# Editing a minibinder against a Spongiibacter GreA/GreB domain protein

The starting design was an 86-residue minibinder that laid two helices against its target, a transcription elongation factor GreA/GreB C-terminal domain-containing protein from Spongiibacter. All structures and outcomes described here were computed, and none was measured in the laboratory.

Target sequence: MSSRETTQTIKRNIADKRESLFPAQRLSGLLSDTPIFSQPAELLAILCRLEQASVGDNRVQLGDHVLLECGEFSELLCVKLVLPKDVTLRHYHLSVFSPLGRAVYQQPLGAELSIKMARRSVTFRLLHFYR

Starting design: MVKEKIKKILEKHTTNIIIYVGGHIGAIEALIEDVEKLKKKGINLSEKELNRYLKLIVYSFHFIKAIIDHEVEMFEEEVKEVLESQ

Predicted structure:
């Protein structure tokens, strides 16, 4: 019927499967790549993208809830993209400046994302996002 | 062995704080250093450009706060679990 009804169904399914979702400790590991944040040019580029944000509905925006599938574990991860001041990892509120946050920002549905960790890459597939 | 379990929990969370906070302090230092390098090259940054550097520094402070809050919450929960298992 409407995208709102589909979104509510997805939210319910995620809630029902919360116990099998991507663990918060693993999400903290995505933040542990802090040396990646030491590059001023990369941080400035992200900030510029945020300043130029479009109002289109077909790409991930700040404040969106984003549903991802981790390719290595076939696990679902739902995060809300937020500014650093609003990060709460227990509630899956992830900074848009994080490696995962910056990778998913402004991506369309179906995007495949590769996130570099200290020793390996983790892949995600963007399944859905909602406001 | 409760004392040893709590010591390990403390070491885990203090180590996480040191690593993650240290990384963001490094980011702040890199941003300041970047501004200094540009000034030495005679490049004048506009107020808008300087405000971007400032905003990124403020964001790094916010992230540090969030990291500390998270590690403190996890420490409290893990210690509580150990004490309740007695």
């Amino acid at each position: 019927m409407s995208s709102r009804e589909t979104t509510q169904t997805i939210k319910r399914n995620i809630a029902d499967k919360r116990e099998s979702l991507f663990p918060a400790q693993r999400l903290s590991g995505l933040l542990s790549d802090t040396p990646i944040f030491s590059q001023p040019a990369e941080l400035l580029a992200i900030l510029c993208r945020l300043e130029q944000a479009s109002v289109g509905d077909n790409r991930v925006q700040l404040g969106d809830h984003v549903l991802l599938e981790c390719g290595e574990f076939s696990e679902l991860l739902c995060v809300k993209l937020v500014l650093p001041k609003d990060v709460t990892l227990r509630h899956y509120h992830l900074s848009v400046f994080s490696p995962l946050g910056r990778a998913v920002y402004q991506q369309p549905l179906g995007a495949e994302l590769s996130i570099k960790m200290a020793r390996r890459s983790v892949t995600f597939r963007l399944l859905h996002f909602y406001r | 062995m409760v004392k040893e379990k709590i010591k390990k929990i403390l070491e885990k969370h203090t180590t996480n704080i040191i690593i993650y906070v240290g990384g963001h302090i490094g980011a702040i230092e890199a941003l300041i250093e970047d501004v200094e390098k540009l000034k030495k090259k005679g490049i004048n940054l506009s107020e808008k450009e300087l405000n971007r550097y400032l905003k990124l520094i403020v964001y790094s402070f916010h992230f540090i706060k969030a990291i500390i809050d998270h590690e403190v919450e996890m420490f409290e929960e893990e210690v509580k679990e150990v004490l309740e298992s007695q």

The binder's first helix met target Ser32 and Pro40. Its second helix ran from target Leu44 and Leu47 past Phe97, Pro84 and Val87, with salt bridges to target Glu51 and Arg90 at opposite ends. Each mutant was made from, and compared with, the best design so far, called the parent sequence.

## Phenylalanine in place of Tyr20, threonine in place of Ala30

Binder Tyr20 rested against target Ser32, and Ala30 against target Pro40. When these edits went in, predicted affinity held, and the parent sequence stayed. Both new residues kept those contacts, suggesting some tolerance at these positions.

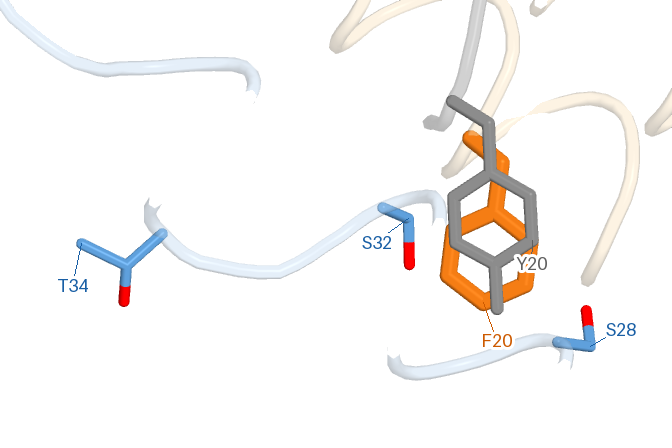
Phenylalanine (orange) in place of Tyr20 (gray), with target Ser28, Ser32 and Thr34 (blue). Dashes in these pictures mark polar contacts in a single prediction; only those that persist from model to model count as bonds in the text.

## Phenylalanine in place of Tyr20, threonine in place of Ala27

Binder Tyr20 lay against target Ser32, while Ala27 only grazed target Ser38. The pair appeared to improve modelled binding and was carried forward. Phe20 brushed target Ser32, and Thr27 lightly reached target Phe37, Ser38 and Leu43. Threonine may have filled spare room, but neither edit was isolated.

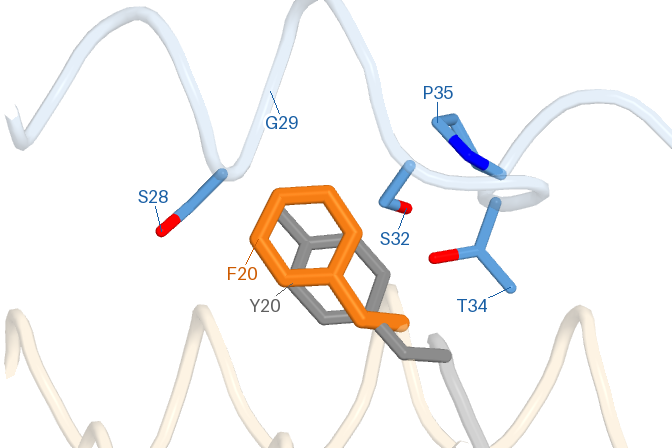
Phenylalanine in place of Tyr20, with target Ser28, Ser32 and Thr34.

## Threonine in place of His24, lysine in place of Met74

Binder His24 had no lasting partner, and Met74 skimmed target Arg90. The edits made predicted binding far worse and were dropped. The mutant could not be placed reliably on the target. Repulsion between lysine and arginine was one possible cause, and threonine's poor fit in helices another.

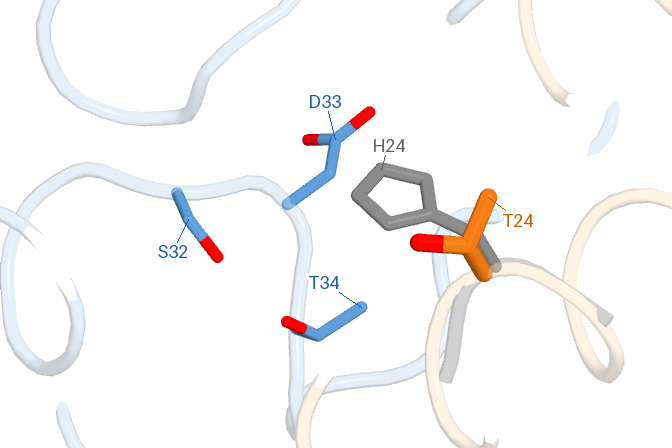
Threonine in place of His24, overlaid on the earlier pose, with target Ser32, Asp33 and Thr34.

## Glutamine in place of His24, phenylalanine in place of His70

Binder His24 lacked a steady contact, whereas His70 hydrogen-bonded to target Ser28 and touched target Leu89. This mutant was expected to bind more tightly than the parent sequence, and replaced it. Gln24 found no partner, but Phe70 lay against target Ser28, Leu89 and Arg90. Broader packing may have outweighed the lost hydrogen bond, though glutamine could also have helped.

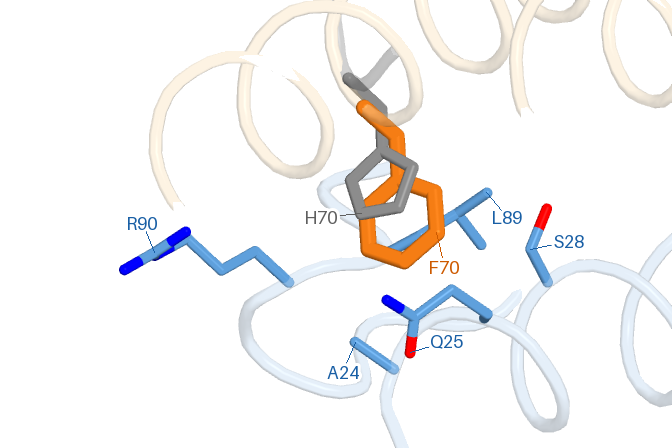
Phenylalanine in place of His70, with target Ser28, Leu89 and Arg90.

## Aspartate in place of Val21, isoleucine in place of Leu31

Binder Val21 had no regular target contact, and binder Leu31 met target Pro40. With these edits, binding was predicted to be far poorer, and neither was kept. Ile31 still reached the proline, but the binder shifted and its Leu56 lost target Leu47. A charge replacing valine may have disturbed the binder's own packing.

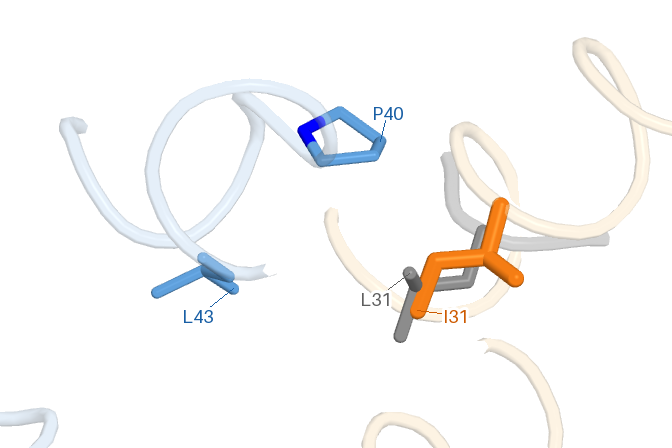
Isoleucine in place of binder Leu31, with target Pro40 and Leu43.

## Tyrosine in place of Phe20, arginine in place of Glu78

Binder Phe20 now touched target Ser32 and Thr34, and Glu78 grazed target Gln25. Computed affinity was essentially flat, so the parent sequence stood. Tyr20 hydrogen-bonded to the backbone of target Ser28, Leu31 and Ser32, while Arg78 remained peripheral. The new bonds may merely have repaid the cost of displacing water.

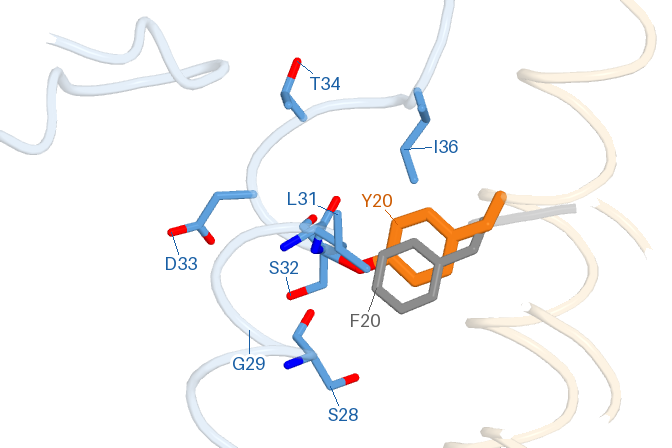
Tyrosine in place of Phe20, with target Ser28, Leu31, Ser32 and Ile36.

## Leucine in place of Ala66

Binder Ala66 sat against target Val87. When leucine went in, predicted affinity fell sharply, and alanine was retained. No convincing complex emerged, probably because the helix lay too close to the target here to admit a larger side chain.

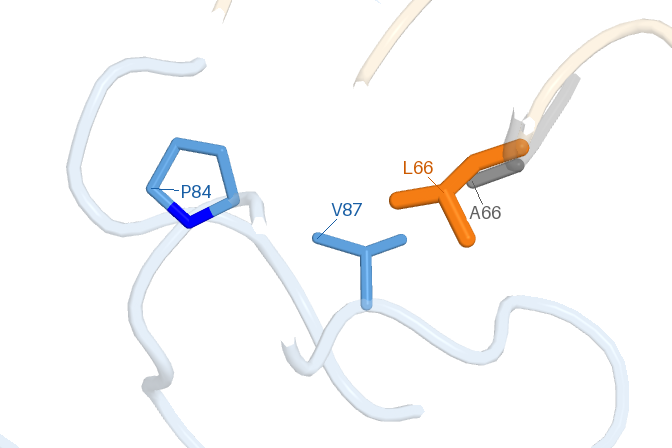
Leucine in place of Ala66, overlaid on the earlier pose, with target Pro84 and Val87.

## Phenylalanine in place of Tyr59

Binder Tyr59 leaned on target Pro84 and Phe97. The edit appeared to impair modelled binding and was discarded. Phenylalanine kept both partners, so the hydroxyl seemed to matter, although the contacts did not show why.

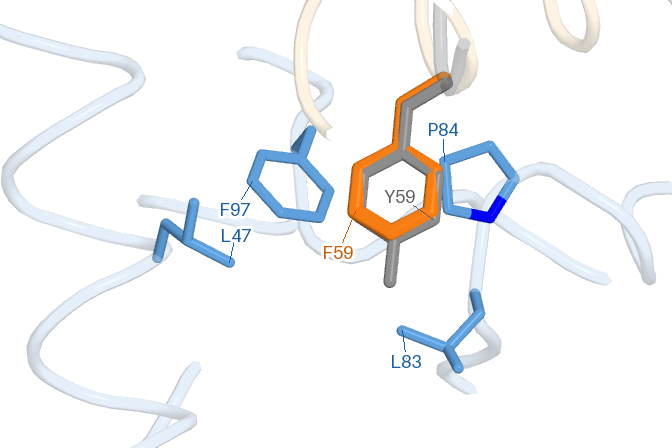
Phenylalanine in place of Tyr59, with target Pro84 and Phe97.

## Alanine in place of Tyr59, serine in place of Ala66

Binder Tyr59 spanned target Pro84 and Phe97, and Ala66 adjoined target Val87. Together the edits made computed binding far worse, and both were rejected. Ser66 kept its contact, but Ala59 lost target Phe97. The binder moved, and its Arg52 and Lys55 lost target Cys48 and Leu47, respectively. Removing the ring was a plausible cause, though serine's share was unknown.

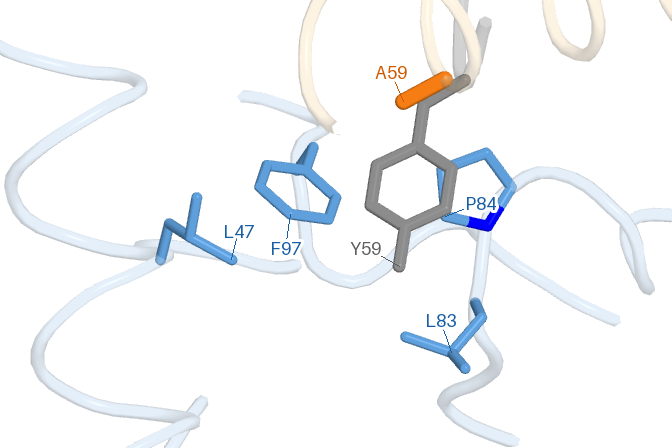
Alanine in place of Tyr59, with target Leu47, Pro84 and Phe97.

## Valine in place of Ile19, glutamate in place of Phe20

Binder Ile19 made no persistent contact, while Phe20 met target Ser32 and Thr34. The mutant was expected to bind about as well as the parent sequence, which stayed. Val19 remained unengaged, and Glu20 hydrogen-bonded to target Ser32, perhaps compensating for the lost ring.

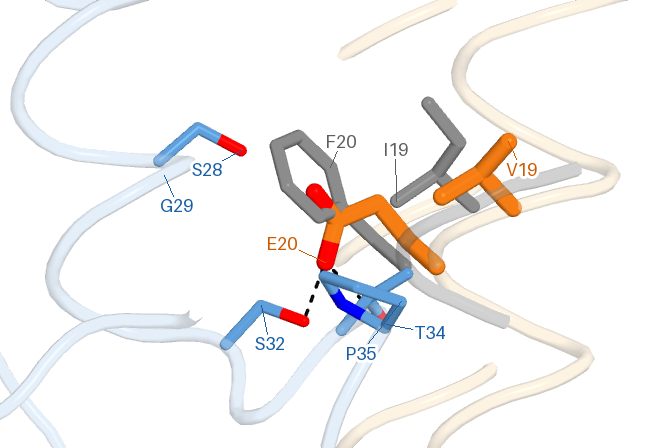
Glutamate in place of Phe20 and valine in place of Ile19, with target Ser32 and Thr34.

## Methionine in place of Gln24, lysine in place of Glu71

Binder Gln24 had no steady partner, and Glu71 brushed target Ser28. With both replaced, predicted binding was far poorer, and the pair was dropped. The binder's placement became uncertain. Reversing a charge may have been unfavorable, but the sparse earlier contacts did not explain so large a loss.

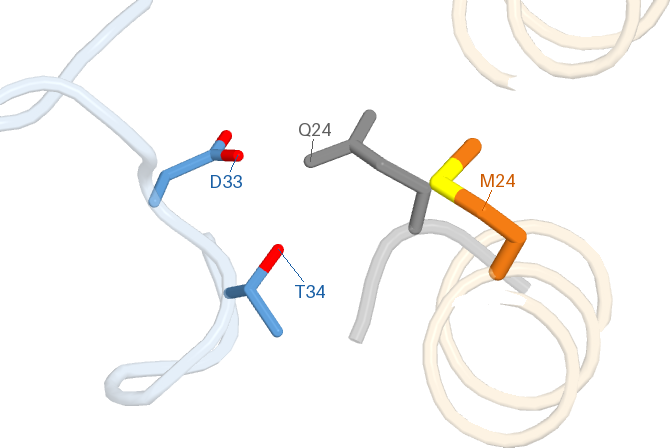
Methionine in place of Gln24, overlaid on the earlier pose, with target Asp33 and Thr34.

## Tyrosine in place of Phe20

Binder Phe20, beside target Ser32 and Thr34, was now edited alone. Predicted affinity came out level, and phenylalanine stayed. Tyrosine settled against target Gly29, Ser32 and Asp33, suggesting that this surface accommodated either ring.

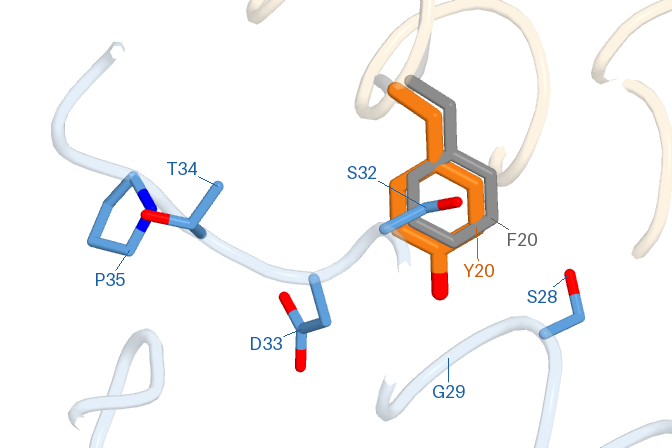
Tyrosine in place of Phe20, with target Gly29, Ser32 and Asp33.

## Tyrosine in place of Gly26

Binder Gly26 only just reached target Phe37. When tyrosine went in, computed affinity dropped steeply, so glycine remained. No dependable binding arrangement was found, possibly because there was no room for a ring.

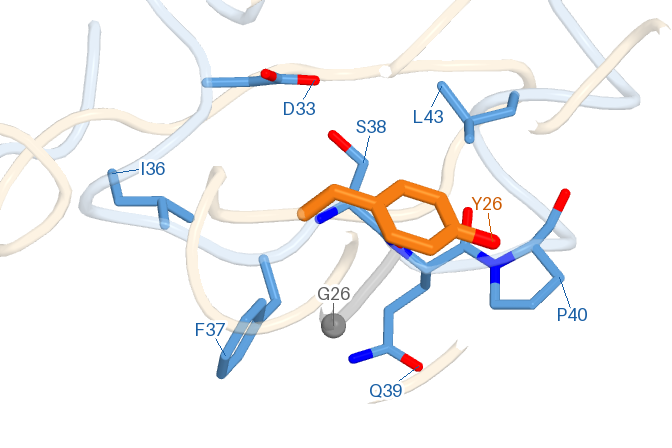
Tyrosine in place of Gly26, overlaid on the earlier pose, with target Phe37, Ser38 and Pro40.

## Aspartate in place of Glu73

Binder Glu73 made glancing contact with target Arg90. The edit appeared to leave modelled binding about unchanged and was not adopted. Asp73 packed against the arginine and formed a salt bridge, but competition from water may have left little net gain.

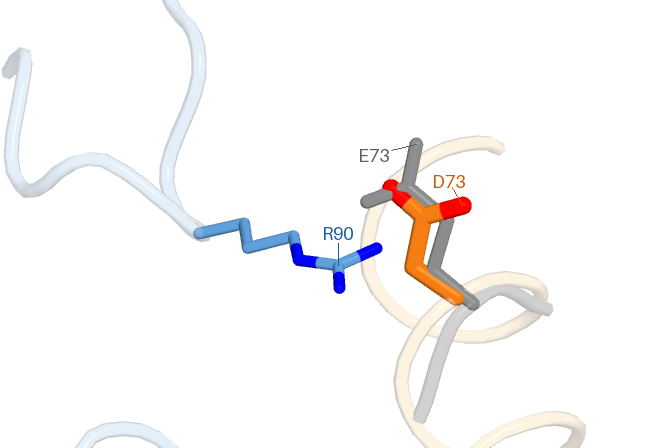
Aspartate in place of Glu73, with target Arg90.

## Histidine in place of Phe63

In the parent sequence, binder Phe63 rested on target Val87. The edit made predicted binding far better and was carried forward. His63 nestled against target Pro84, Ser95 and Phe97 and hydrogen-bonded to the serine. Elsewhere, binder Phe20 gained a backbone hydrogen bond with target Ser32, binder Gln24 bonded to the backbone of target Leu31, and binder Ile67 met that same leucine. A smaller, polar ring probably satisfied target Ser95 while letting both helices seat better.

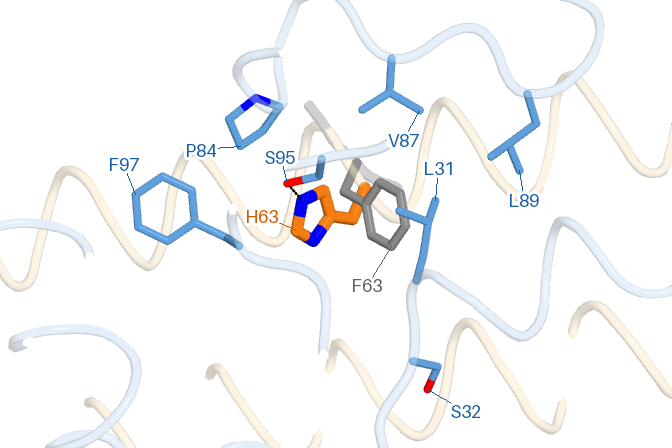
Histidine in place of Phe63, with target Pro84, Val87, Ser95 and Phe97.

## Isoleucine in place of Tyr59, aspartate in place of Met74

Binder Tyr59 contacted target Pro84 and Phe97, and Met74 grazed target Arg90. The mutant was expected to bind far less tightly than the parent sequence and was set aside. Ile59 kept both partners, Asp74 held none, and binder Lys55 lost target Leu47. Isoleucine may have substituted poorly for the ring and its hydroxyl, but the edits were not separated.

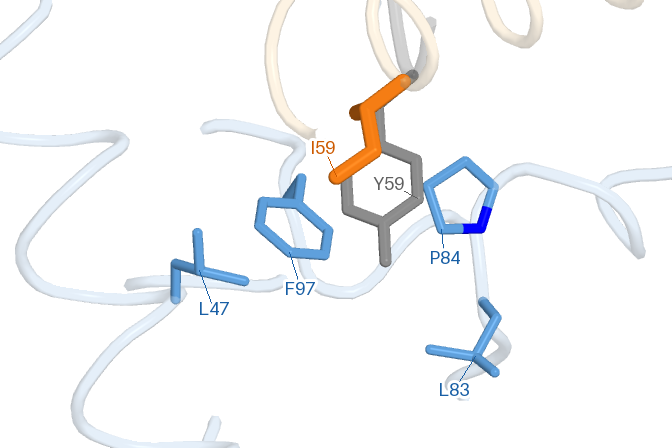
Isoleucine in place of Tyr59, with target Leu47, Pro84 and Phe97.

## Isoleucine in place of Asp34

Binder Asp34 lay against target Pro40. With isoleucine there, binding was predicted to be far poorer, and aspartate stayed. The complex could not be modelled with confidence. A branched, nonpolar side chain may have fitted badly, though the proline contact alone did not explain this.

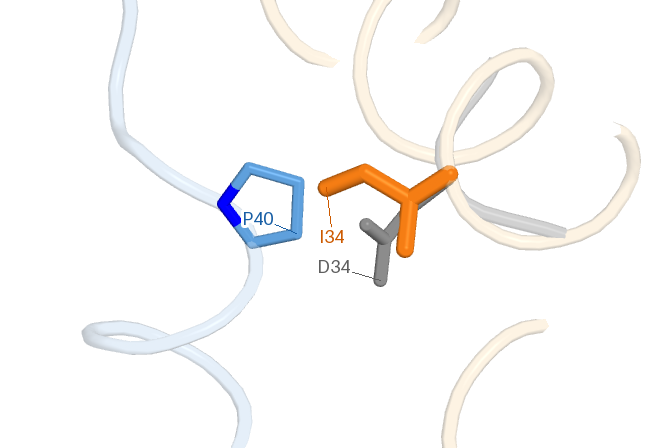
Isoleucine in place of Asp34, overlaid on the earlier pose, with target Pro40.

## The resulting design

The best design carried Phe20, Gln24, Thr27, His63 and Phe70. It was predicted to bind far better than the starting design, through a confidently modelled interface.

Final sequence: MVKEKIKKILEKHTTNIIIFVGGQIGTIEALIEDVEKLKKKGINLSEKELNRYLKLIVYSFHHIKAIIDFEVEMFEEEVKEVLESQ

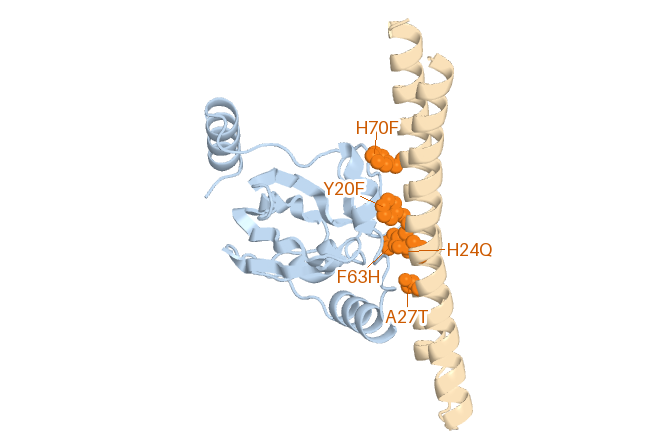
The final complex, with the target pale blue, the binder pale orange and side chains that differ from the start as orange spheres.

## What the predictions favored

The binder's second helix carried most of the interface. The predictions favored histidine at 63, a ring able to hydrogen-bond to target Ser95, tyrosine at 59 against target Pro84 and Phe97, and a small alanine at 66 facing target Val87. Binder Phe70 with Gln24, and Thr27 with Phe20, were favored as pairs.

Binder Leu56 covered the nonpolar patch of target Leu43, Leu44, Leu47 and Phe97, while binder Arg52 and Glu77 paired with target Glu51 and Arg90, though none of the three was varied. Binder position 20 accepted either an aromatic ring or glutamate, and added polar contacts there or at 73 brought no clear gain.

The predictions argued against bulk at binder positions 26 and 66, replacing Tyr59, and isoleucine at 34. They also disfavored aspartate at 21, lysine at 71 and either charge at 74, although each of those came with a second edit.